Our target is an AraC-type arabinose-binding and dimerisation domain from a Balneolales protein. The site is a patch of beta strands and neighbouring loops, mixing greasy side chains, charges and exposed backbone.

Here is the target: MAVRCEITYPSGDQFPERGILSETVHKNDHTALVVMHLAPGEELNEHTSKFPVWIQTMDGQGVLKTPTEEHEMRPGTWIFLNPSEEHAVYPSGDRILRFALVIMK

And here is the starting nanobody: QVQLQESGGGLVQPGGSLRLSCAASGSVSSLDMFGWYRQAPGKQRELVAAITEDLPPFYADSVKGRFTISRDNAKNTVYLQMNSLKPEDTAVYYCTASKSGEGKLYWGQGTQVTVSS

Predicted structure:
């Protein structure tokens, strides 16, 4: 059976006003689709994932850093992370950074 | 809606430990993310730790290696184990939670942690 998911956010939406929010849009035995929301000034400090992950920037701007690389995040940007690759995410400017995670199990 | 009740705060000496608990009640189905924030006097509220179903826990740099967030989904309870406490950890600690799709954070009333000789 196919699964159809649809999620949209109003233009200029700044939810959450502070902090970090994670929304699980869908998950099953094979994958998880998660949307992350980082208010300005909030950081996802260095961490890893045990699964490979595609990251797609939906709104705002930021930088994803690994020990050896920096990648700009702008709406439409896709970044792939191998399992166990240490990374951190830093919002830029005064807008929320919103991105989707496609976690492949 | 969702009510959050923190417990476990108190006065402790530097180098000591405390374990904070936060129990969620009310409409607790679909709780996705729990978090701990803290606010020291005269400072902005800051994220300390967060935990979700699908991602490794997140920690502020200032607490990595000293604090551990965990959750008990059967009890809808989140914990913050705080070890090697320092005076700069003195703050009111707030529990937060969110539900998928609601686009809002629920907040507890806070519990005071004081690290002082």
């Amino acid at each position: 059976m196919a699964v159809r998911c649809e999620i949209t956010y109003p233009s200029g939406d700044q939810f959450p006003e502070r902090g970090i929010l994670s929304e699980t849009v869908h998950k099953n035995d094979h994958t998880a689709l998660v949307v992350m929301h980082l208010a300005p000034g909030e950081e996802l400090n260095e961490h890893t994932s045990k699964f490979p992950v595609w990251i797609q920037t939906m709104d705002g701007q930021g930088v994803l850093k690994t020990p050896t690389e920096e990648h700009e995040m702008r709406p439409g940007t896709w970044i792939f992370l191998n399992p166990s690759e240490e990374h951190a995410v830093y919002p830029s400017g005064d807008r929320i950074l919103r991105f989707a995670l496609v976690i492949m199990k | 809606q969702v009510q959050l009740q923190e417990s476990g705060g108190g006065l402790v000496q530097p180098g000591g430990s405390l374990r904070l608990s936060c129990a969620a009640s009310g409409s607790v189905s679909s709780l996705d993310m729990f978090g701990w924030y803290r606010q020291a006097p005269g400072k902005q509220r800051e994220l300390v730790a967060a935990i979700t179903e699908d991602l490794p826990p997140f920690y502020a740099d200032s607490v990595k290696g000293r604090f551990t967030i965990s959750r008990d989904n059967a009890k809808n309870t989140v914990y913050l184990q705080m070890n090697s406490l320092k005076p700069e950890d003195t703050a009111v600690y707030y529990c937060t939670a969110s539900k998928s799709g609601e686009g809002k954070l629920y907040w507890g009333q806070g519990t005071q942690v004081t690290v002082s000789s």

Numbering is sequential along each chain rather than by an antibody scheme. Every structure and every effect on binding here is computed, not measured.

## Mutant 1

We begin with P56G, F58N and G103V in the binder. F58 rests against target M36, L44 and H47, while P56 grazes target T48 and S49, and G103 grazes F15, L21 and E23. Basically, the trio pushes predicted binding downward. No reliable pose emerges, and we cannot single out a culprit.

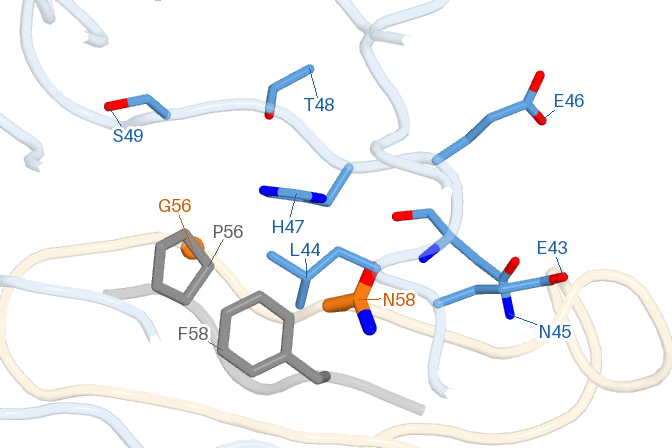
F58N and P56G near target E43 to S49, with old side chains gray, new ones orange and target residues blue. In every panel, a dashed line is a polar contact in that particular model; only those that persist from model to model count as bonds in the text.

## Mutant 2

Next come F58T, G101N and L105W. Besides F58's contacts, binder G101 brushes target E23, and L105 leans on target L21. For the binder in complex with the target, this combination is predicted to reduce affinity. The pose is too uncertain to say why.

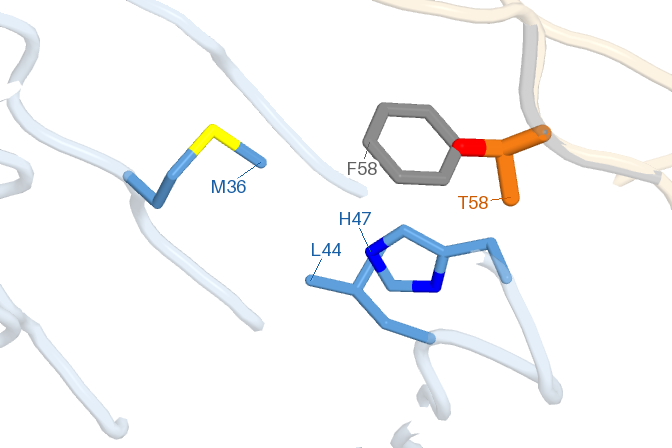
F58T, laid onto the earlier design's pose, with target M36, L44 and H47.

## Mutant 3

F58Y adds a hydroxyl to the ring lying against target M36, L44 and H47. The binder with F58Y is predicted to roughly match the running best, which stays unchanged. Keeping the ring may preserve its packing, but there is no trustworthy pose to check.

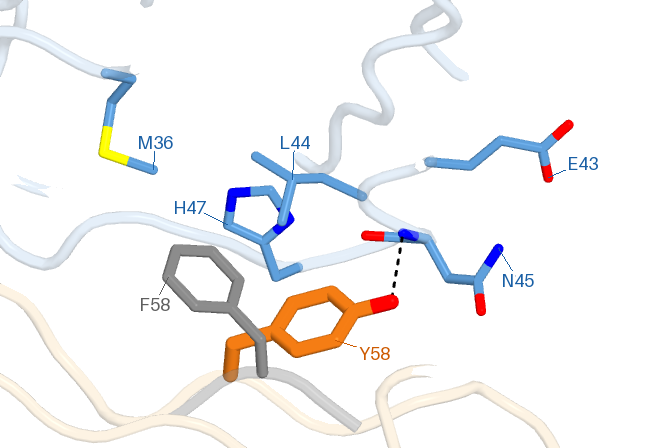
F58Y with target M36, E43, L44, N45 and H47.

## Mutant 4

Now take D54G, S100Y and G101P. Binder D54 hydrogen-bonds to target T24 and pairs with K27, S100 bonds to T24's backbone, and G101 skims E23. This mutant's modelled engagement with the target likely fades. Losing the acid or stiffening CDR3 could be responsible, though the pose is unresolved.

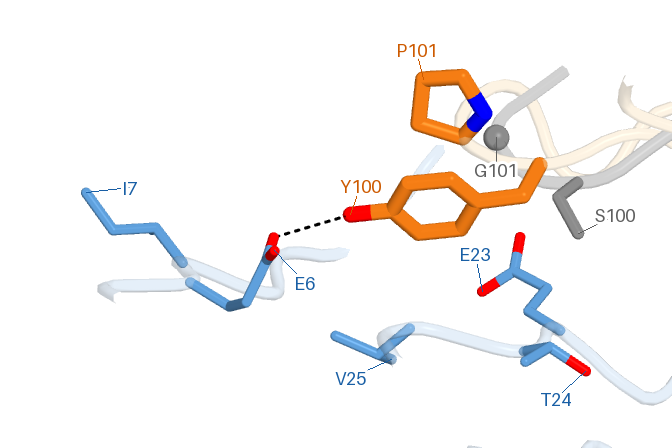
S100Y and G101P near target E23, T24 and V25.

## Mutant 5

L55Y puts an aromatic ring where the binder's leucine meets target L101. In silico, affinity declines relative to the running best. We have no dependable pose, but tyrosine may be too bulky here.

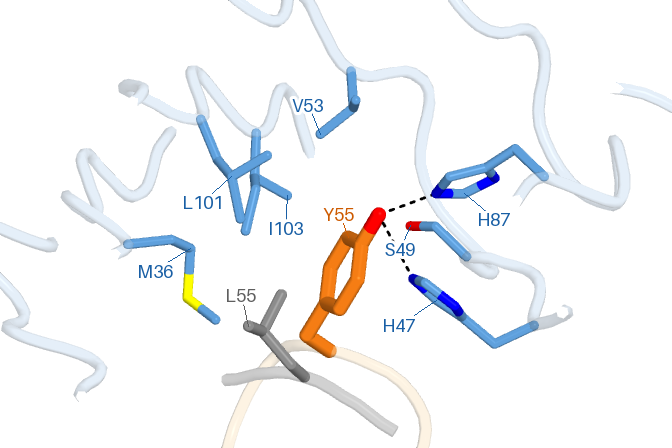
L55Y with target residues including M36, H47 and L101.

## Mutant 6

L55V shortens that same leucine beside target L101. Flagging L55V: probably looser than the running best, by prediction. The placement is uncertain, though valine may not reach far enough.

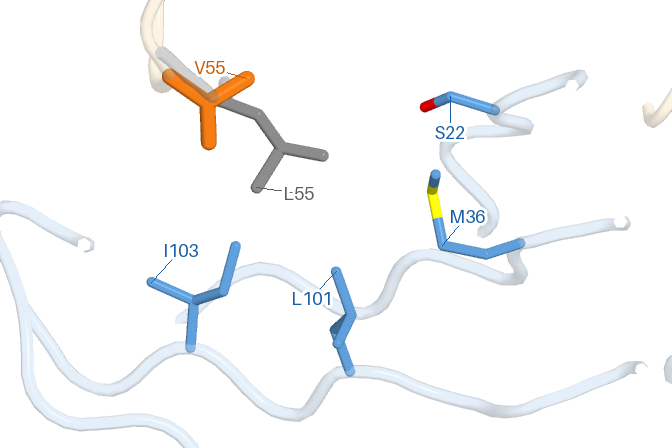
L55V with target S22, M36, L101 and I103.

## Mutant 7

Here we combine L55H, P56G and G103S, changing the binder's contact with target L101 and two positions that only skim the surface. Basically, these changes push computed binding downward. Histidine may suit a greasy neighbour poorly, but we lack a firm pose and cannot separate the changes.

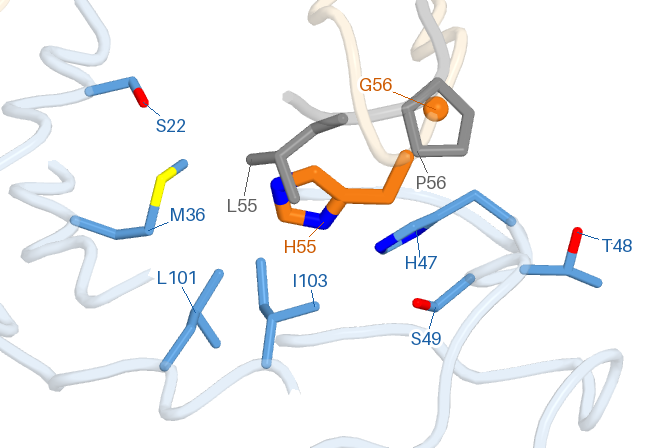
L55H and P56G near target M36, H47, T48 and L101.

## Mutant 8

F58N now comes alone, removing the ring from target M36, L44 and H47. In the modelled complex, it is an affinity-enhancing change, and we carry it forward.

Binder N58 hydrogen-bonds to the backbone of target E43 and N45 and nestles against L44 and N45. An amide can satisfy exposed backbone as phenylalanine cannot, which likely explains the gain. Binder K64 also picks up a salt bridge to target E43, although D54 loses its bond to T24. Evidently, mutant 1 hid a useful change.

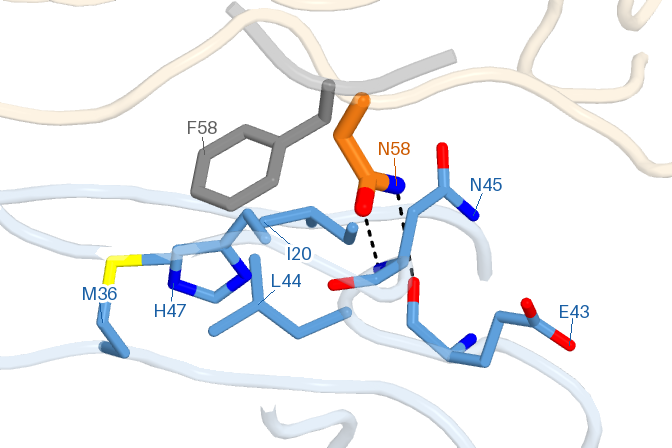
F58N with target residues including E43, L44 and N45.

## Mutant 9

On that background come D32S, L55I and K104R. Binder D32 bonds to target T24 and its backbone, L55 now touches M36 and L101, and K104 grazes F15. The binder with these changes is predicted to outbind the running best, so all three stay.

S32 keeps the backbone bond and settles against target E23, I55 adds H47, and R104 remains peripheral. Binder E102 gains a backbone hydrogen bond to E23. Removing an acid near E23 may help, as may isoleucine's shape, but neither is isolated.

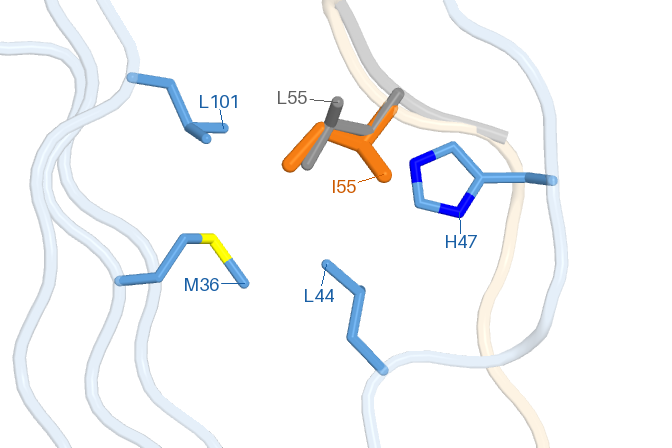
L55I with target M36, L44, H47 and L101.

## Mutant 10

Consider P56T, P57I and L105T. Binder P56 now lies against target H47, P57 brushes N45, and L105 contacts F15 and L21. Modelled engagement with the target likely fades sharply. No convincing pose remains; replacing both prolines may loosen CDR2, and threonine offers less greasy surface than leucine.

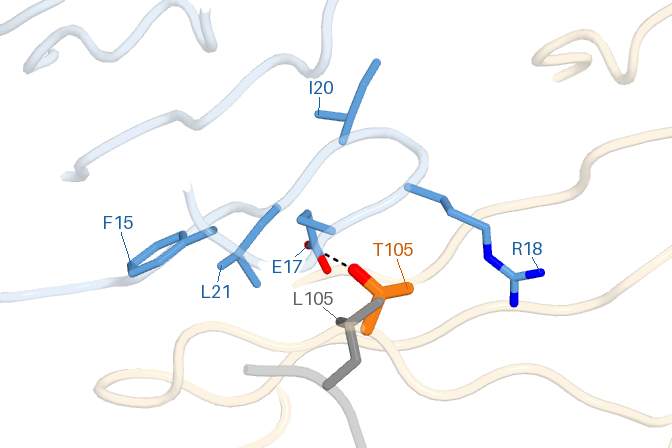
L105T with target residues including F15, I20 and L21.

## Mutant 11

D54E lengthens the binder acid that pairs with target K27 and touches I103. In silico, affinity improves over the running best, and we keep the change. E54 retains those contacts, hydrogen-bonds to target T24, and lies against T24 and V34. The extra methylene probably supplies reach and packing while preserving the charge.

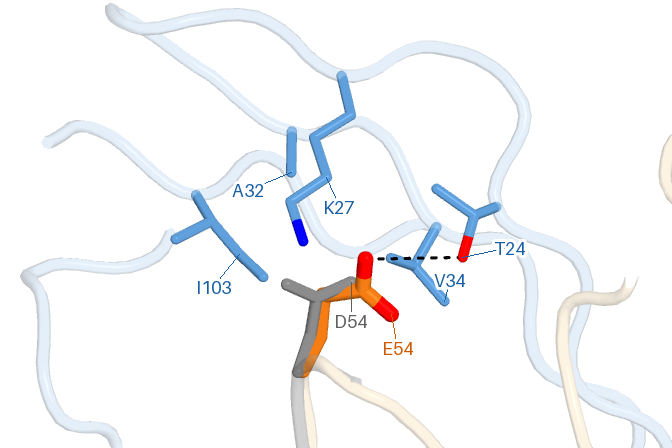
D54E with target T24, K27, A32, V34 and I103.

## Mutant 12

M33E puts a charge where the binder's methionine spans target I20, L21 and S22. Flagging M33E: the prediction is probably looser than the running best. E33 bonds to S22's backbone but gives up I20 and L21, while binder E54 loses T24 and I103. The new bond apparently cannot repay the lost hydrophobic packing.

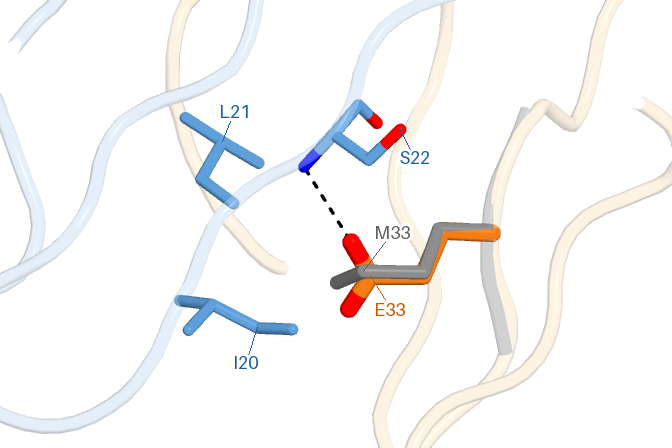
M33E with target I20, L21 and S22.

## Mutant 13

Next are L31I, T52I and P56G. Binder L31 has no lasting target contact, T52 grazes target S22, and P56 rests on H47. Basically, this set pushes predicted binding upward, and it becomes the running best.

I52 now meets target M36, while I31 and G56 make no persistent contact. Binder E53 takes over target T24 from E54, which gains A32. The hydrophobic contact at 52 is a plausible contributor, but the credit belongs to the set.

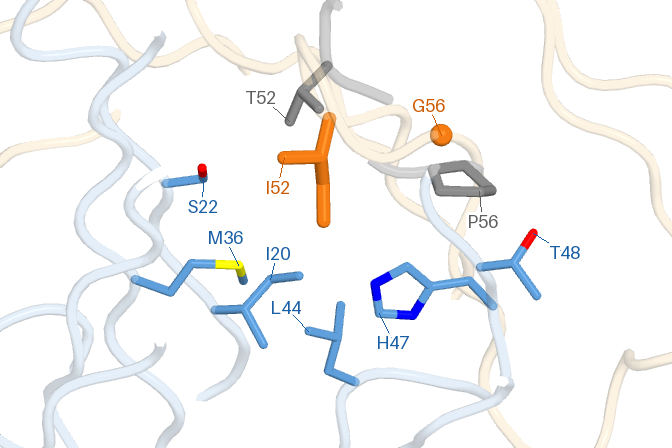
T52I and P56G near target S22, M36 and H47.

## Mutant 14

N58L replaces the binder amide that bonds to the backbone of target E43 and N45. For the modelled complex, this is a strongly affinity-reducing change. L58 touches target L44 and H47 but cannot make those bonds, and binder S32 slips from T24's backbone to S22's. Similar size seems no substitute for the amide.

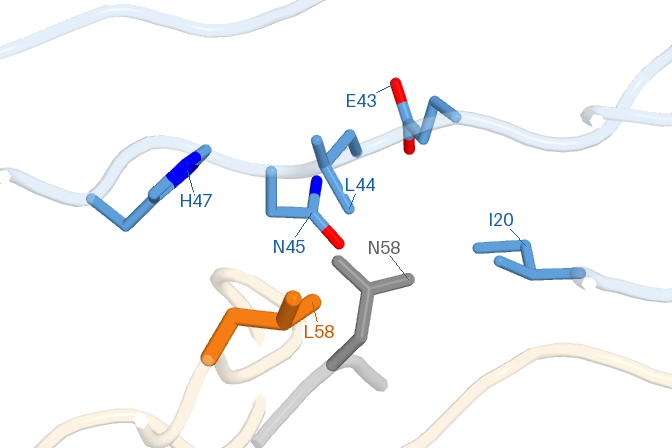
N58L with target residues including E43, L44, N45 and H47.

## Mutant 15

I55T introduces a hydroxyl where the binder touches target M36, H47 and L101. The binder with I55T is predicted to underperform the running best. T55 contacts L44 and H47 but leaves M36 and L101, and binder M33 loses I20. Threonine is probably too short and polar for this patch.

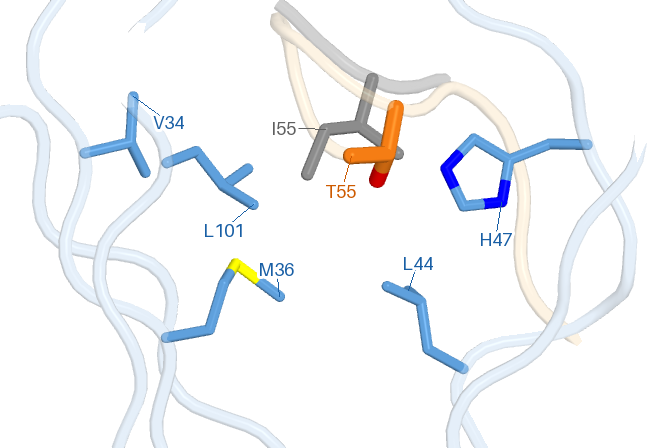
I55T with target V34, M36, L44, H47 and L101.

## Mutant 16

Now we try N58Y, R104L and L105Y. Binder N58 holds the backbone of target E43 and N45, R104 skims L21, and L105 rests on it. Predicted engagement likely fades, and by a wide margin.

Y105 touches target F15 and L21 and bonds to I20's backbone, while L104 makes no lasting contact. Y58 keeps only L44, so the lost backbone bonds are a reasonable suspect.

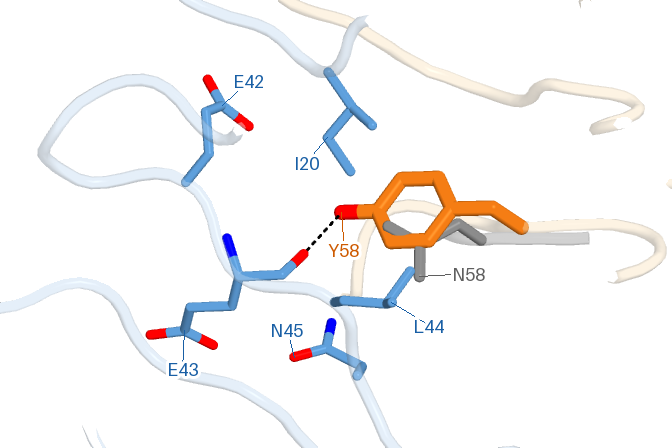
N58Y with target I20 and E42 to N45.

## Mutant 17

N58Y alone replaces that same amide beside target E43 and N45. In silico, affinity falls far below the running best. Y58 lies against L44 and N45 without the backbone bonds, and binder S32 loses its bond to T24.

This change is thus enough for a large predicted loss. It also fits mutant 3: tyrosine can stand in for phenylalanine, but apparently neither does asparagine's job.

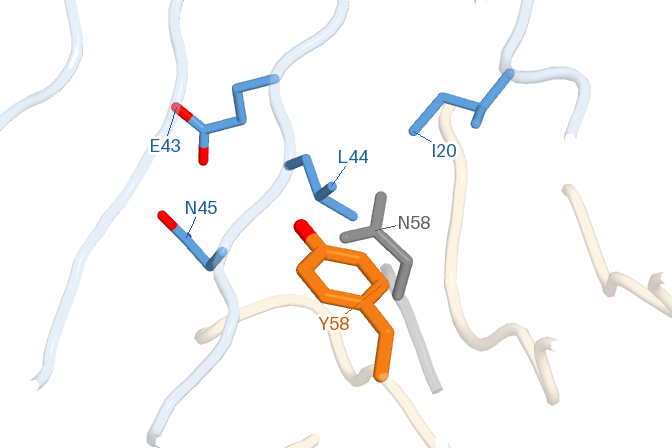
N58Y with target I20, E43, L44 and N45.

## What the target wants

The best design overall is mutant 13, carrying L31I, D32S, T52I, D54E, L55I, P56G, F58N and K104R. Its modelled interface is confident, and its predicted binding is far better than the start's.

Here is its sequence: QVQLQESGGGLVQPGGSLRLSCAASGSVSSISMFGWYRQAPGKQRELVAAIIEEIGPNYADSVKGRFTISRDNAKNTVYLQMNSLKPEDTAVYYCTASKSGEGRLYWGQGTQVTVSS

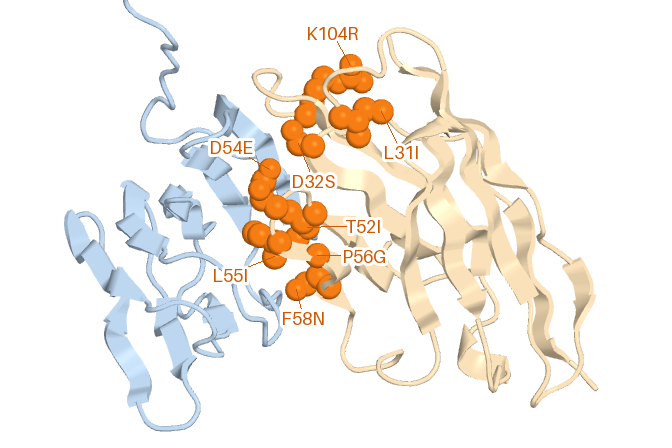
The final complex, with the target pale blue, the binder pale orange and side chains changed from the start as orange spheres.

The predictions favor asparagine at binder position 58, bonding to the backbone of target E43 and N45. They favor hydrophobic side chains at 33, against target I20 and L21, and at 55, against M36 and L101, where leucine or isoleucine fares best. Binder I52 and L105 add packing on target M36 and L21, though neither is tested alone.

At 54, glutamate is preferred to aspartate. In the final model it pairs with target K105, while binder E53 pairs with K27. Binder S32, S98 and S100 bond to the backbone of the target's S22 to T24 stretch, and framework residues Y37, Q44, L47 and K64 also join the interface.

The predictions argue against leucine or aromatic rings at 58, an acid at 33, and shorter, polar or aromatic side chains at 55. They reward hydrogen-bond partners where the target exposes backbone, and well-fitted hydrocarbon where it is greasy.